Designing a nanobody against UPF0235 protein CMH81_03230

The target is UPF0235 protein CMH81_03230 from Nitrospirales: MGRPLVATSQNSTIVTVRVLPRSSHDKICGVVDGIIRLRVSAPPVDGKANARCITLLSKELGIPVSAVQIMRGERSRVKLLRIQGMSEHEIFTKLE

The starting binder is a nanobody (VHH): EVQLVESGGGLVQAGGSLRLSCVASGIDFGNAVLAWYRQPPGNERDWVATIRGGETYYADSVKGRFTVSRDNAKNTLYLQMNSLEPEDTATYYCWDFDYDIWGQGTLVTVSS

Folding the sequences together gives this model.
Amino acid sequence: MGRPLVATSQNSTIVTVRVLPRSSHDKICGVVDGIIRLRVSAPPVDGKANARCITLLSKELGIPVSAVQIMRGERSRVKLLRIQGMSEHEIFTKLE
Amino acid sequence: EVQLVESGGGLVQAGGSLRLSCVASGIDFGNAVLAWYRQPPGNERDWVATIRGGETYYADSVKGRFTVSRDNAKNTLYLQMNSLEPEDTATYYCWDFDYDIWGQGTLVTVSS
């Protein structure tokens, strides 16, 4: 039967982001298969896309940009990000 | 060629334990970012755990019960699952971040 919910705003977690083909507007496109899908107004593999991903997630999650750190995939369409101060459940609930 | 092969799934009673293995070939295993995902019947895949270097990260639903680890000498990623619950029933997949590839999956069924 049910598991206890363990949510802690003090911990960091890791999320995976897939950057879809660029668009005129930065946008969270949802969560599919546990992966956050988003679009930014820069090529997905461009370093400028990184800053836009950080800003977009910071805004959508209501956390400072300093709480969002790219850990790998800086030049990739698939990026690994550390989020400080939110649990995995809190993040995905806000972004779904 | 890059390949990920999961094993260790099976039927287990609630409260039980299983250890899953994922043998990787064709990758720089020591520098890989590797993850476990699971797909419950009729649902999308959910993230379970990620290991990067010495760092491990877990989904809220498995924290304290599951442990991800790896053996670089054997190119093998592990998931130790304790205190299993029926909600843990799923096909478990190994995933490599850099190559963006999945294994074929191994089925875990937890009965009450």

Residues are numbered sequentially along each chain, not by an antibody scheme. The site lies mostly on the target's strands, where the nonpolar Ile14, Met71, Val78 and Leu80 are accompanied by Arg18, Arg72 and Arg82. The binder meets this surface with all three CDR loops, while its framework reaches the target's loop at Asp33 and Gly34 and its helix at Glu88 and His89.

All structures, and all judgments of whether a mutation helps, hurts or preserves binding, are computed rather than measured. Each variant is built on the working design, the best so far, and compared with it.

Problem. Does mutating tyrosine 57 to tryptophan in CDR2 reduce predicted binding?

Solution. No, it increases it. Both rings rest on the target's Thr13 and Ile14, but tryptophan gives up tyrosine's hydrogen bond to target Arg82. The broader ring probably covers this patch well enough to outweigh that loss. Trp57 enters the working design.

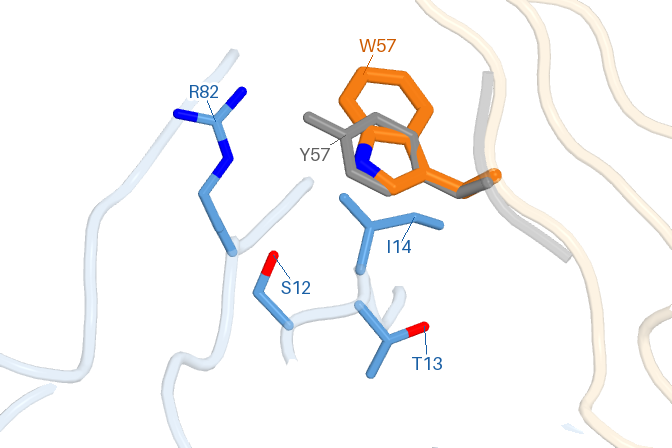
Tyrosine 57 to tryptophan beside target Thr13, Ile14 and Arg82, with the old side chain gray, the new one orange and target residues blue. Each close-up shows one of several predicted models, with close polar atoms joined by dashes; the text goes by what most predictions agree on, which may be fewer bonds.

Problem. Is the variant changing threonine 56 to isoleucine in CDR2 predicted to be a stronger or weaker binder than the working design?

Solution. Weaker. Neither side chain keeps steady contact with the target, though elsewhere binder Tyr37 loses its contact with target Ile35. The local contacts do not explain the result. Thr56 stays.

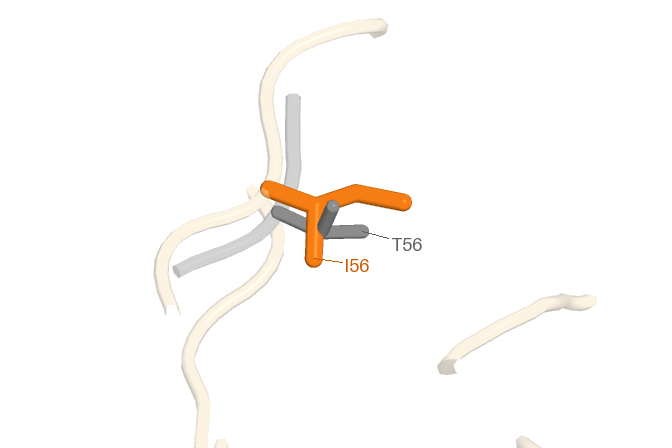
Threonine 56 to isoleucine, with no target residue near enough to draw.

Problem. Would the binder be expected to bind better or worse after mutating phenylalanine 97 to tyrosine in CDR3?

Solution. Much worse. Phe97 lies against the target's Arg72, Gly73, Val78, Lys79 and Leu80, whereas the tyrosine variant cannot be placed reliably. The added hydroxyl may be too bulky or too polar for the surface around Val78 and Leu80. The mutation is dropped.

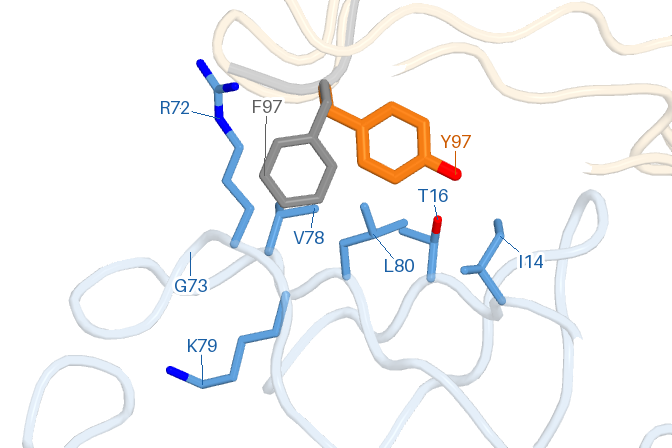
Phenylalanine 97 to tyrosine, overlaid on the earlier pose near target Arg72, Val78 and Leu80.

Problem. Should we worry that mutating aspartate 100 to tyrosine in CDR3 might wreck binding?

Solution. Yes, binding is predicted to worsen greatly. Asp100 forms a salt bridge with target Arg18 and leans on target Val78. With tyrosine, no dependable binding arrangement emerges, plausibly because a large neutral ring cannot replace the charge pairing. Asp100 stays.

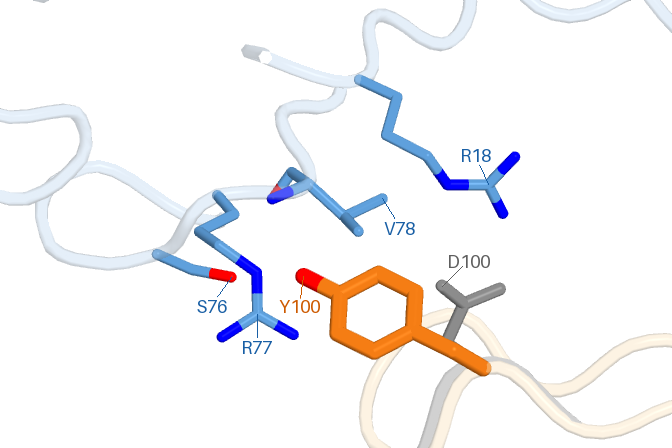
Aspartate 100 to tyrosine, overlaid on the earlier pose near target Arg18, Arg77 and Val78.

Problem. Does mutating arginine 52 to lysine in CDR2 strengthen the binder's modelled hold on the target?

Solution. No, predicted binding gets far weaker. Binder Arg52 sits near the like charge of target Arg72, and the lysine variant has no convincing position on the target. Lysine may keep the repulsion while giving up the broad, flat end of arginine. The working design is unchanged.

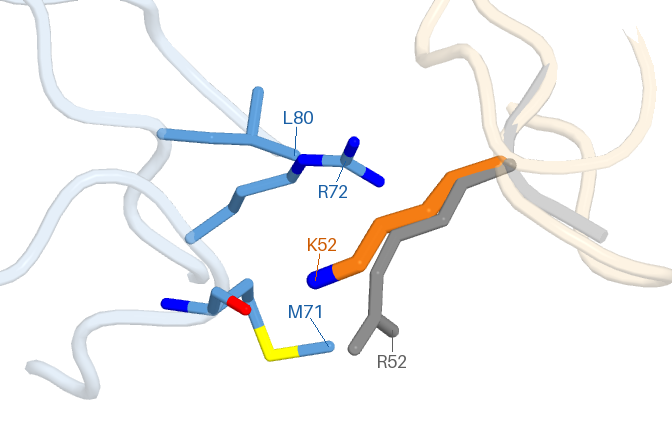
Arginine 52 to lysine, overlaid on the earlier pose near target Met71, Arg72 and Leu80.

Problem. Does mutating alanine 59 to glutamate in CDR2 reduce predicted binding?

Solution. Yes, it reduces it sharply. Ala59 only grazes target Glu88, and the glutamate variant's placement is uncertain. A longer, negative side chain probably repels Glu88, which already has binder Asp60 nearby. Ala59 stays.

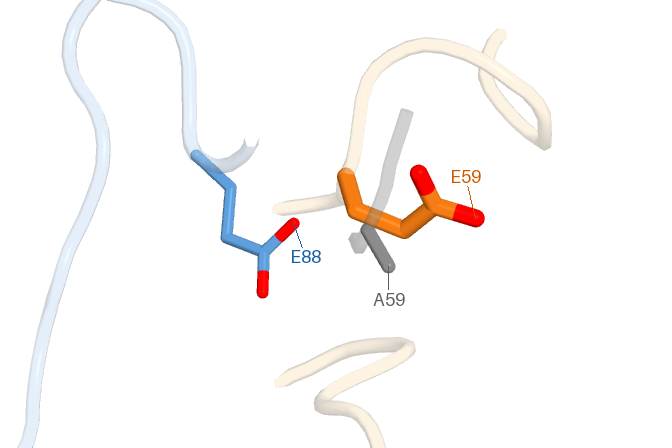
Alanine 59 to glutamate beside target Glu88.

Problem. Is the variant changing aspartate 100 to asparagine predicted to be stronger or weaker than the working design?

Solution. Far weaker. The salt bridge to target Arg18 dwindles to a glancing touch, and this position's contact with target Val78 goes. Binder Tyr37 also loses target Gly34 and Ile35, and binder Trp95 loses target Thr16, although binder Asp60 gains contact with target Glu88. Asparagine has nearly the shape of aspartate, so the missing charge is the likely cause. Asp100 is kept.

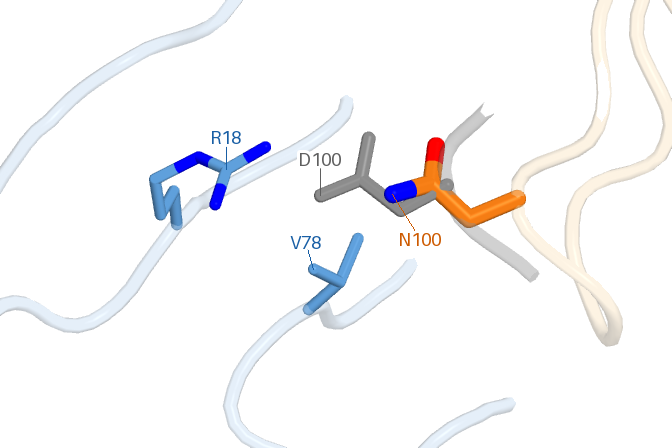
Aspartate 100 to asparagine beside target Arg18 and Val78.

Problem. Would the binder be expected to bind better or worse after mutating arginine 52 to tyrosine?

Solution. Better. Where arginine brings a positive charge close to target Arg72, tyrosine settles against the target's Met71, Arg72 and Leu80. A neutral ring presumably removes the repulsion while offering a flat face to these side chains. Tyr52 joins Trp57 in the working design.

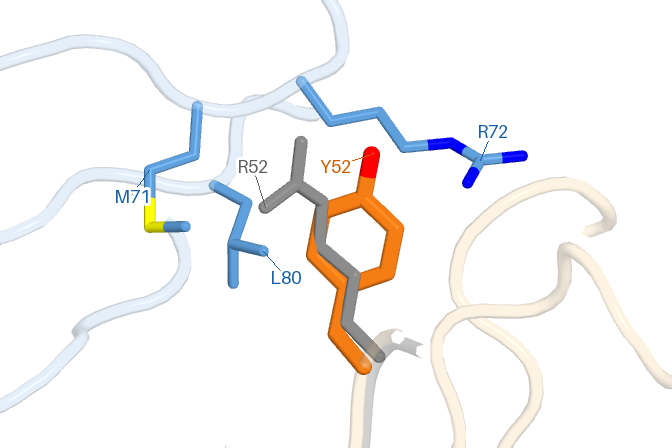
Arginine 52 to tyrosine beside target Met71, Arg72 and Leu80.

Problem. Should we worry that mutating valine 33 to phenylalanine in CDR1 might spoil binding?

Solution. Yes, binding is predicted to be much worse. Val33 nestles against the target's Arg72 and Leu80, while the variant yields no trustworthy complex. Both side chains are nonpolar, so the likely problem is too little room for the ring. Val33 stays.

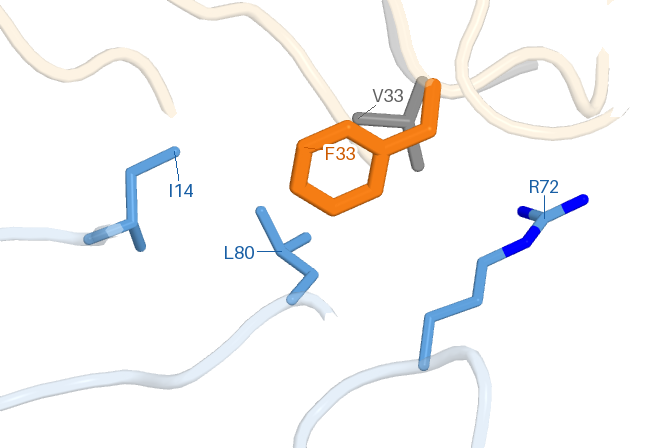
Valine 33 to phenylalanine, overlaid on the earlier pose near target Ile14, Arg72 and Leu80.

Problem. Does mutating phenylalanine 97 to proline strengthen the binder's modelled grip?

Solution. No, predicted binding gets far weaker. Phe97 spans the target's Arg72, Gly73 and Val78 through Leu80, but the proline variant finds no clear seat. Proline has less reach and constrains the backbone, so it may both uncover this patch and distort CDR3. The mutation is dropped.

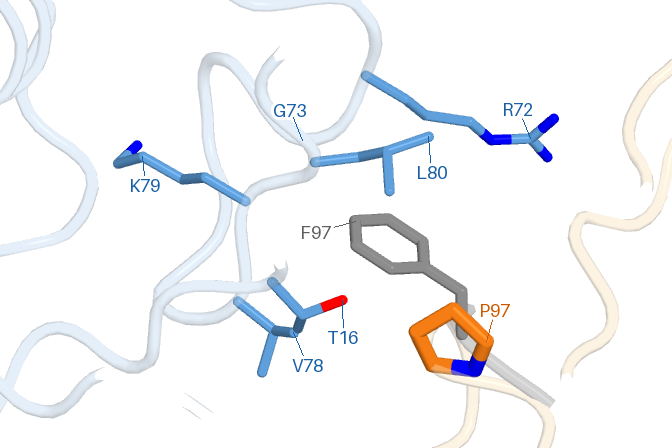
Phenylalanine 97 to proline, overlaid on the earlier pose near target Arg72, Val78 and Leu80.

Problem. Does mutating phenylalanine 97 to leucine reduce predicted binding?

Solution. No, it increases it. Leucine keeps the target's Val78 and Leu80 while letting go of its Arg72, Gly73 and Lys79, and binder Trp95 gains contact with target Ile35. A smaller nonpolar side chain may fit more comfortably and let CDR3 settle, so touching more residues need not be an advantage. Leu97 joins the working design.

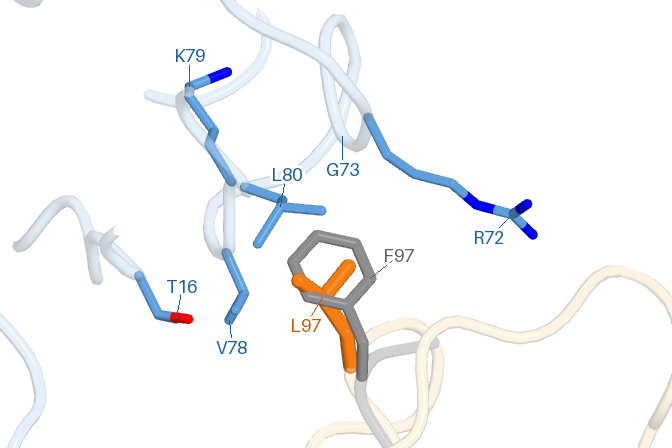
Phenylalanine 97 to leucine beside target Arg72, Val78, Lys79 and Leu80.

Problem. Is the variant changing leucine 97 to isoleucine predicted to be a stronger or weaker binder than the working design?

Solution. Far weaker. Isoleucine still meets the target's Val78 and Leu80 and adds its Lys79. However, binder Tyr37 loses target Gly34, binder Trp57 loses target Thr13, and binder Asp100 loses a salt bridge that the working design makes with target Arg77. Branching next to the backbone may shift the loop and disturb distant contacts. Leu97 stays.

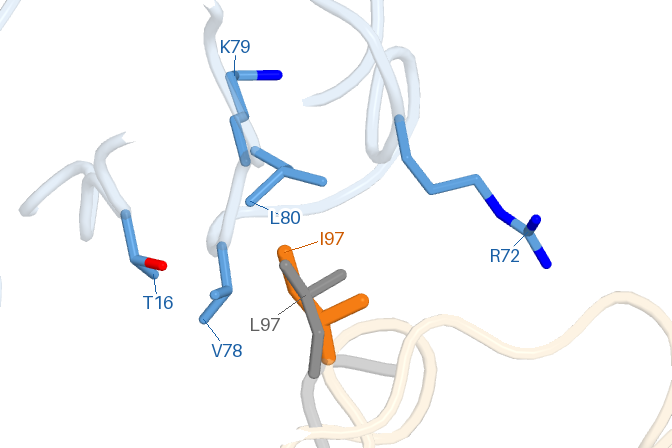
Leucine 97 to isoleucine beside target Val78, Lys79 and Leu80.

Problem. Would the binder be expected to bind better or worse after mutating tyrosine 52 to alanine?

Solution. Much worse. In the working design Tyr52 rests on the target's Met71 and Arg72, while alanine merely brushes its Arg72 and Leu80. Binder Asp98 and Asp100 lose their salt bridges to target Arg72 and Arg77 respectively, and binder Asp60 loses its hydrogen bond to the backbone of target His89. The ring's bulk seems to help seat the wider interface. Tyr52 stays.

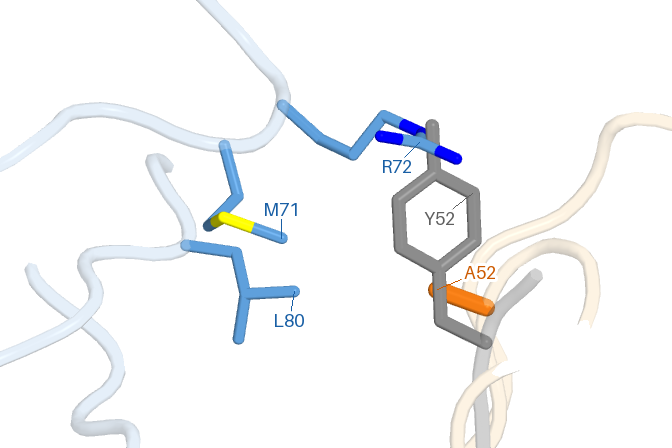
Tyrosine 52 to alanine beside target Met71, Arg72 and Leu80.

Problem. Should we worry that mutating asparagine 31 to proline in CDR1 might wreck binding?

Solution. No, it seems to leave predicted binding about the same. Both residues hydrogen bond to target Arg72 through their backbone, which probably explains why the side chain swap matters little. With no clear gain, the working design keeps Asn31.

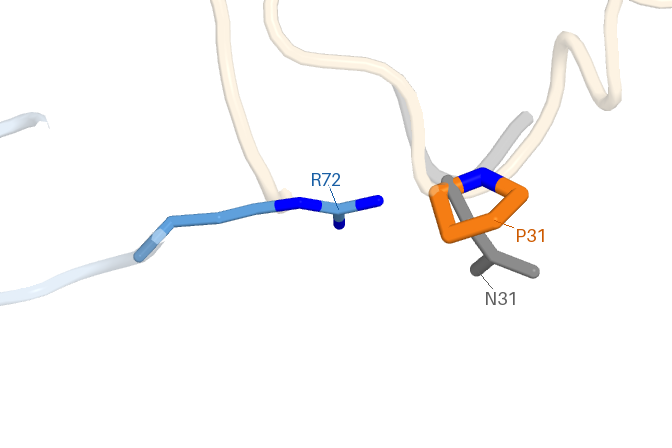
Asparagine 31 to proline beside target Arg72.

Problem. Does mutating tryptophan 95 to phenylalanine in CDR3 strengthen the binder's modelled hold?

Solution. No, predicted binding gets far weaker. Trp95 covers the target's Thr16, Ile35 and Val78, and the variant cannot be positioned with any certainty. A single ring may be too small to bridge these residues. Trp95 stays.

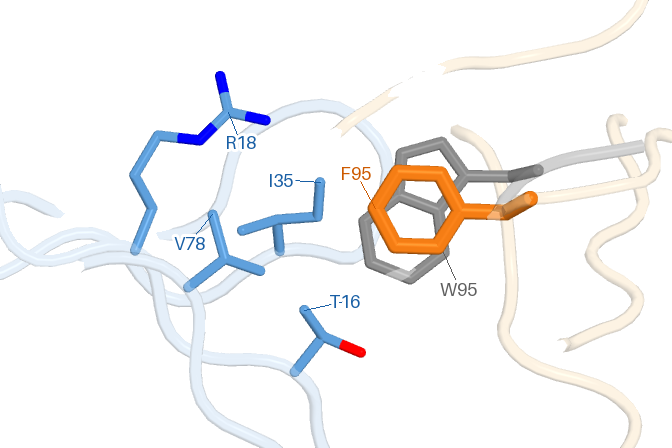
Tryptophan 95 to phenylalanine beside target Thr16, Arg18, Ile35 and Val78.

Problem. Does mutating tryptophan 57 to asparagine reduce predicted binding?

Solution. Yes, it reduces it greatly. Trp57 now touches the target's Thr13, Ile14 and Met71. Asparagine keeps Thr13 and Ile14 and hydrogen bonds to the Ile14 backbone, but no longer reaches Met71. Binder Glu55 gains contact with target Ile14 while binder Trp47 loses it. Broad coverage appears to be worth more here than a hydrogen bond. Trp57 stays.

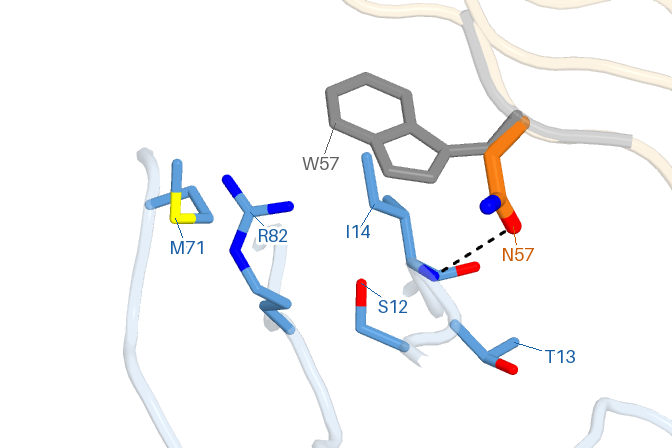
Tryptophan 57 to asparagine beside target Thr13, Ile14 and Met71.

The best design overall combines tyrosine 57 to tryptophan, arginine 52 to tyrosine and phenylalanine 97 to leucine. It is predicted to bind far better than the start, and its interface is modelled with confidence.

Its sequence is: EVQLVESGGGLVQAGGSLRLSCVASGIDFGNAVLAWYRQPPGNERDWVATIYGGETWYADSVKGRFTVSRDNAKNTLYLQMNSLEPEDTATYYCWDLDYDIWGQGTLVTVSS

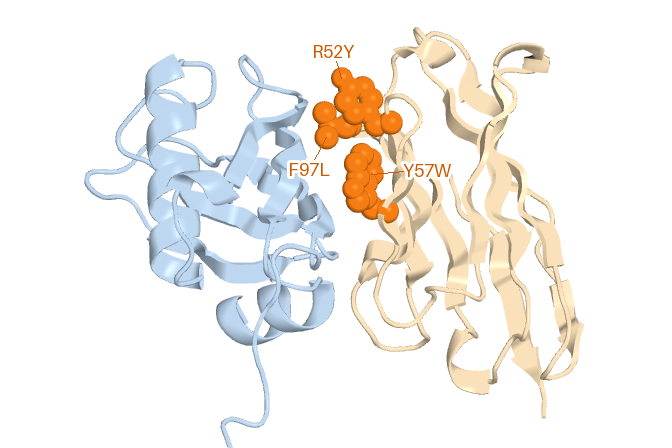
The whole final complex, with the target pale blue, the binder pale orange and the side chains that differ from the start as orange spheres.

Against this target, the predictions favor broad aromatic side chains at three binder positions: Trp57 over the target's Thr13, Ile14 and Met71, Tyr52 against its Met71 and Arg72, and Trp95 across its Thr16, Ile35 and Val78. Near target Leu80 they favor modest nonpolar side chains, binder Val33 and Leu97, and shape matters at 97, where even isoleucine fares poorly. They also favor a negative charge at binder position 100, facing target Arg18 and Arg77. The salt bridges from binder Glu55 and Asp98 and the framework contacts persist in the final model, though no variant tests them directly.

The predictions argue against shrinking the rings at binder positions 52, 57 and 95, neutralizing 100, or placing a positive charge at 52 or glutamate at 59 beside like charges on the target. They also disfavor phenylalanine at 33, tyrosine or proline at 97 and, less strongly, isoleucine at 56. Position 31, which engages the target through its backbone, is expected to tolerate proline without gaining from it.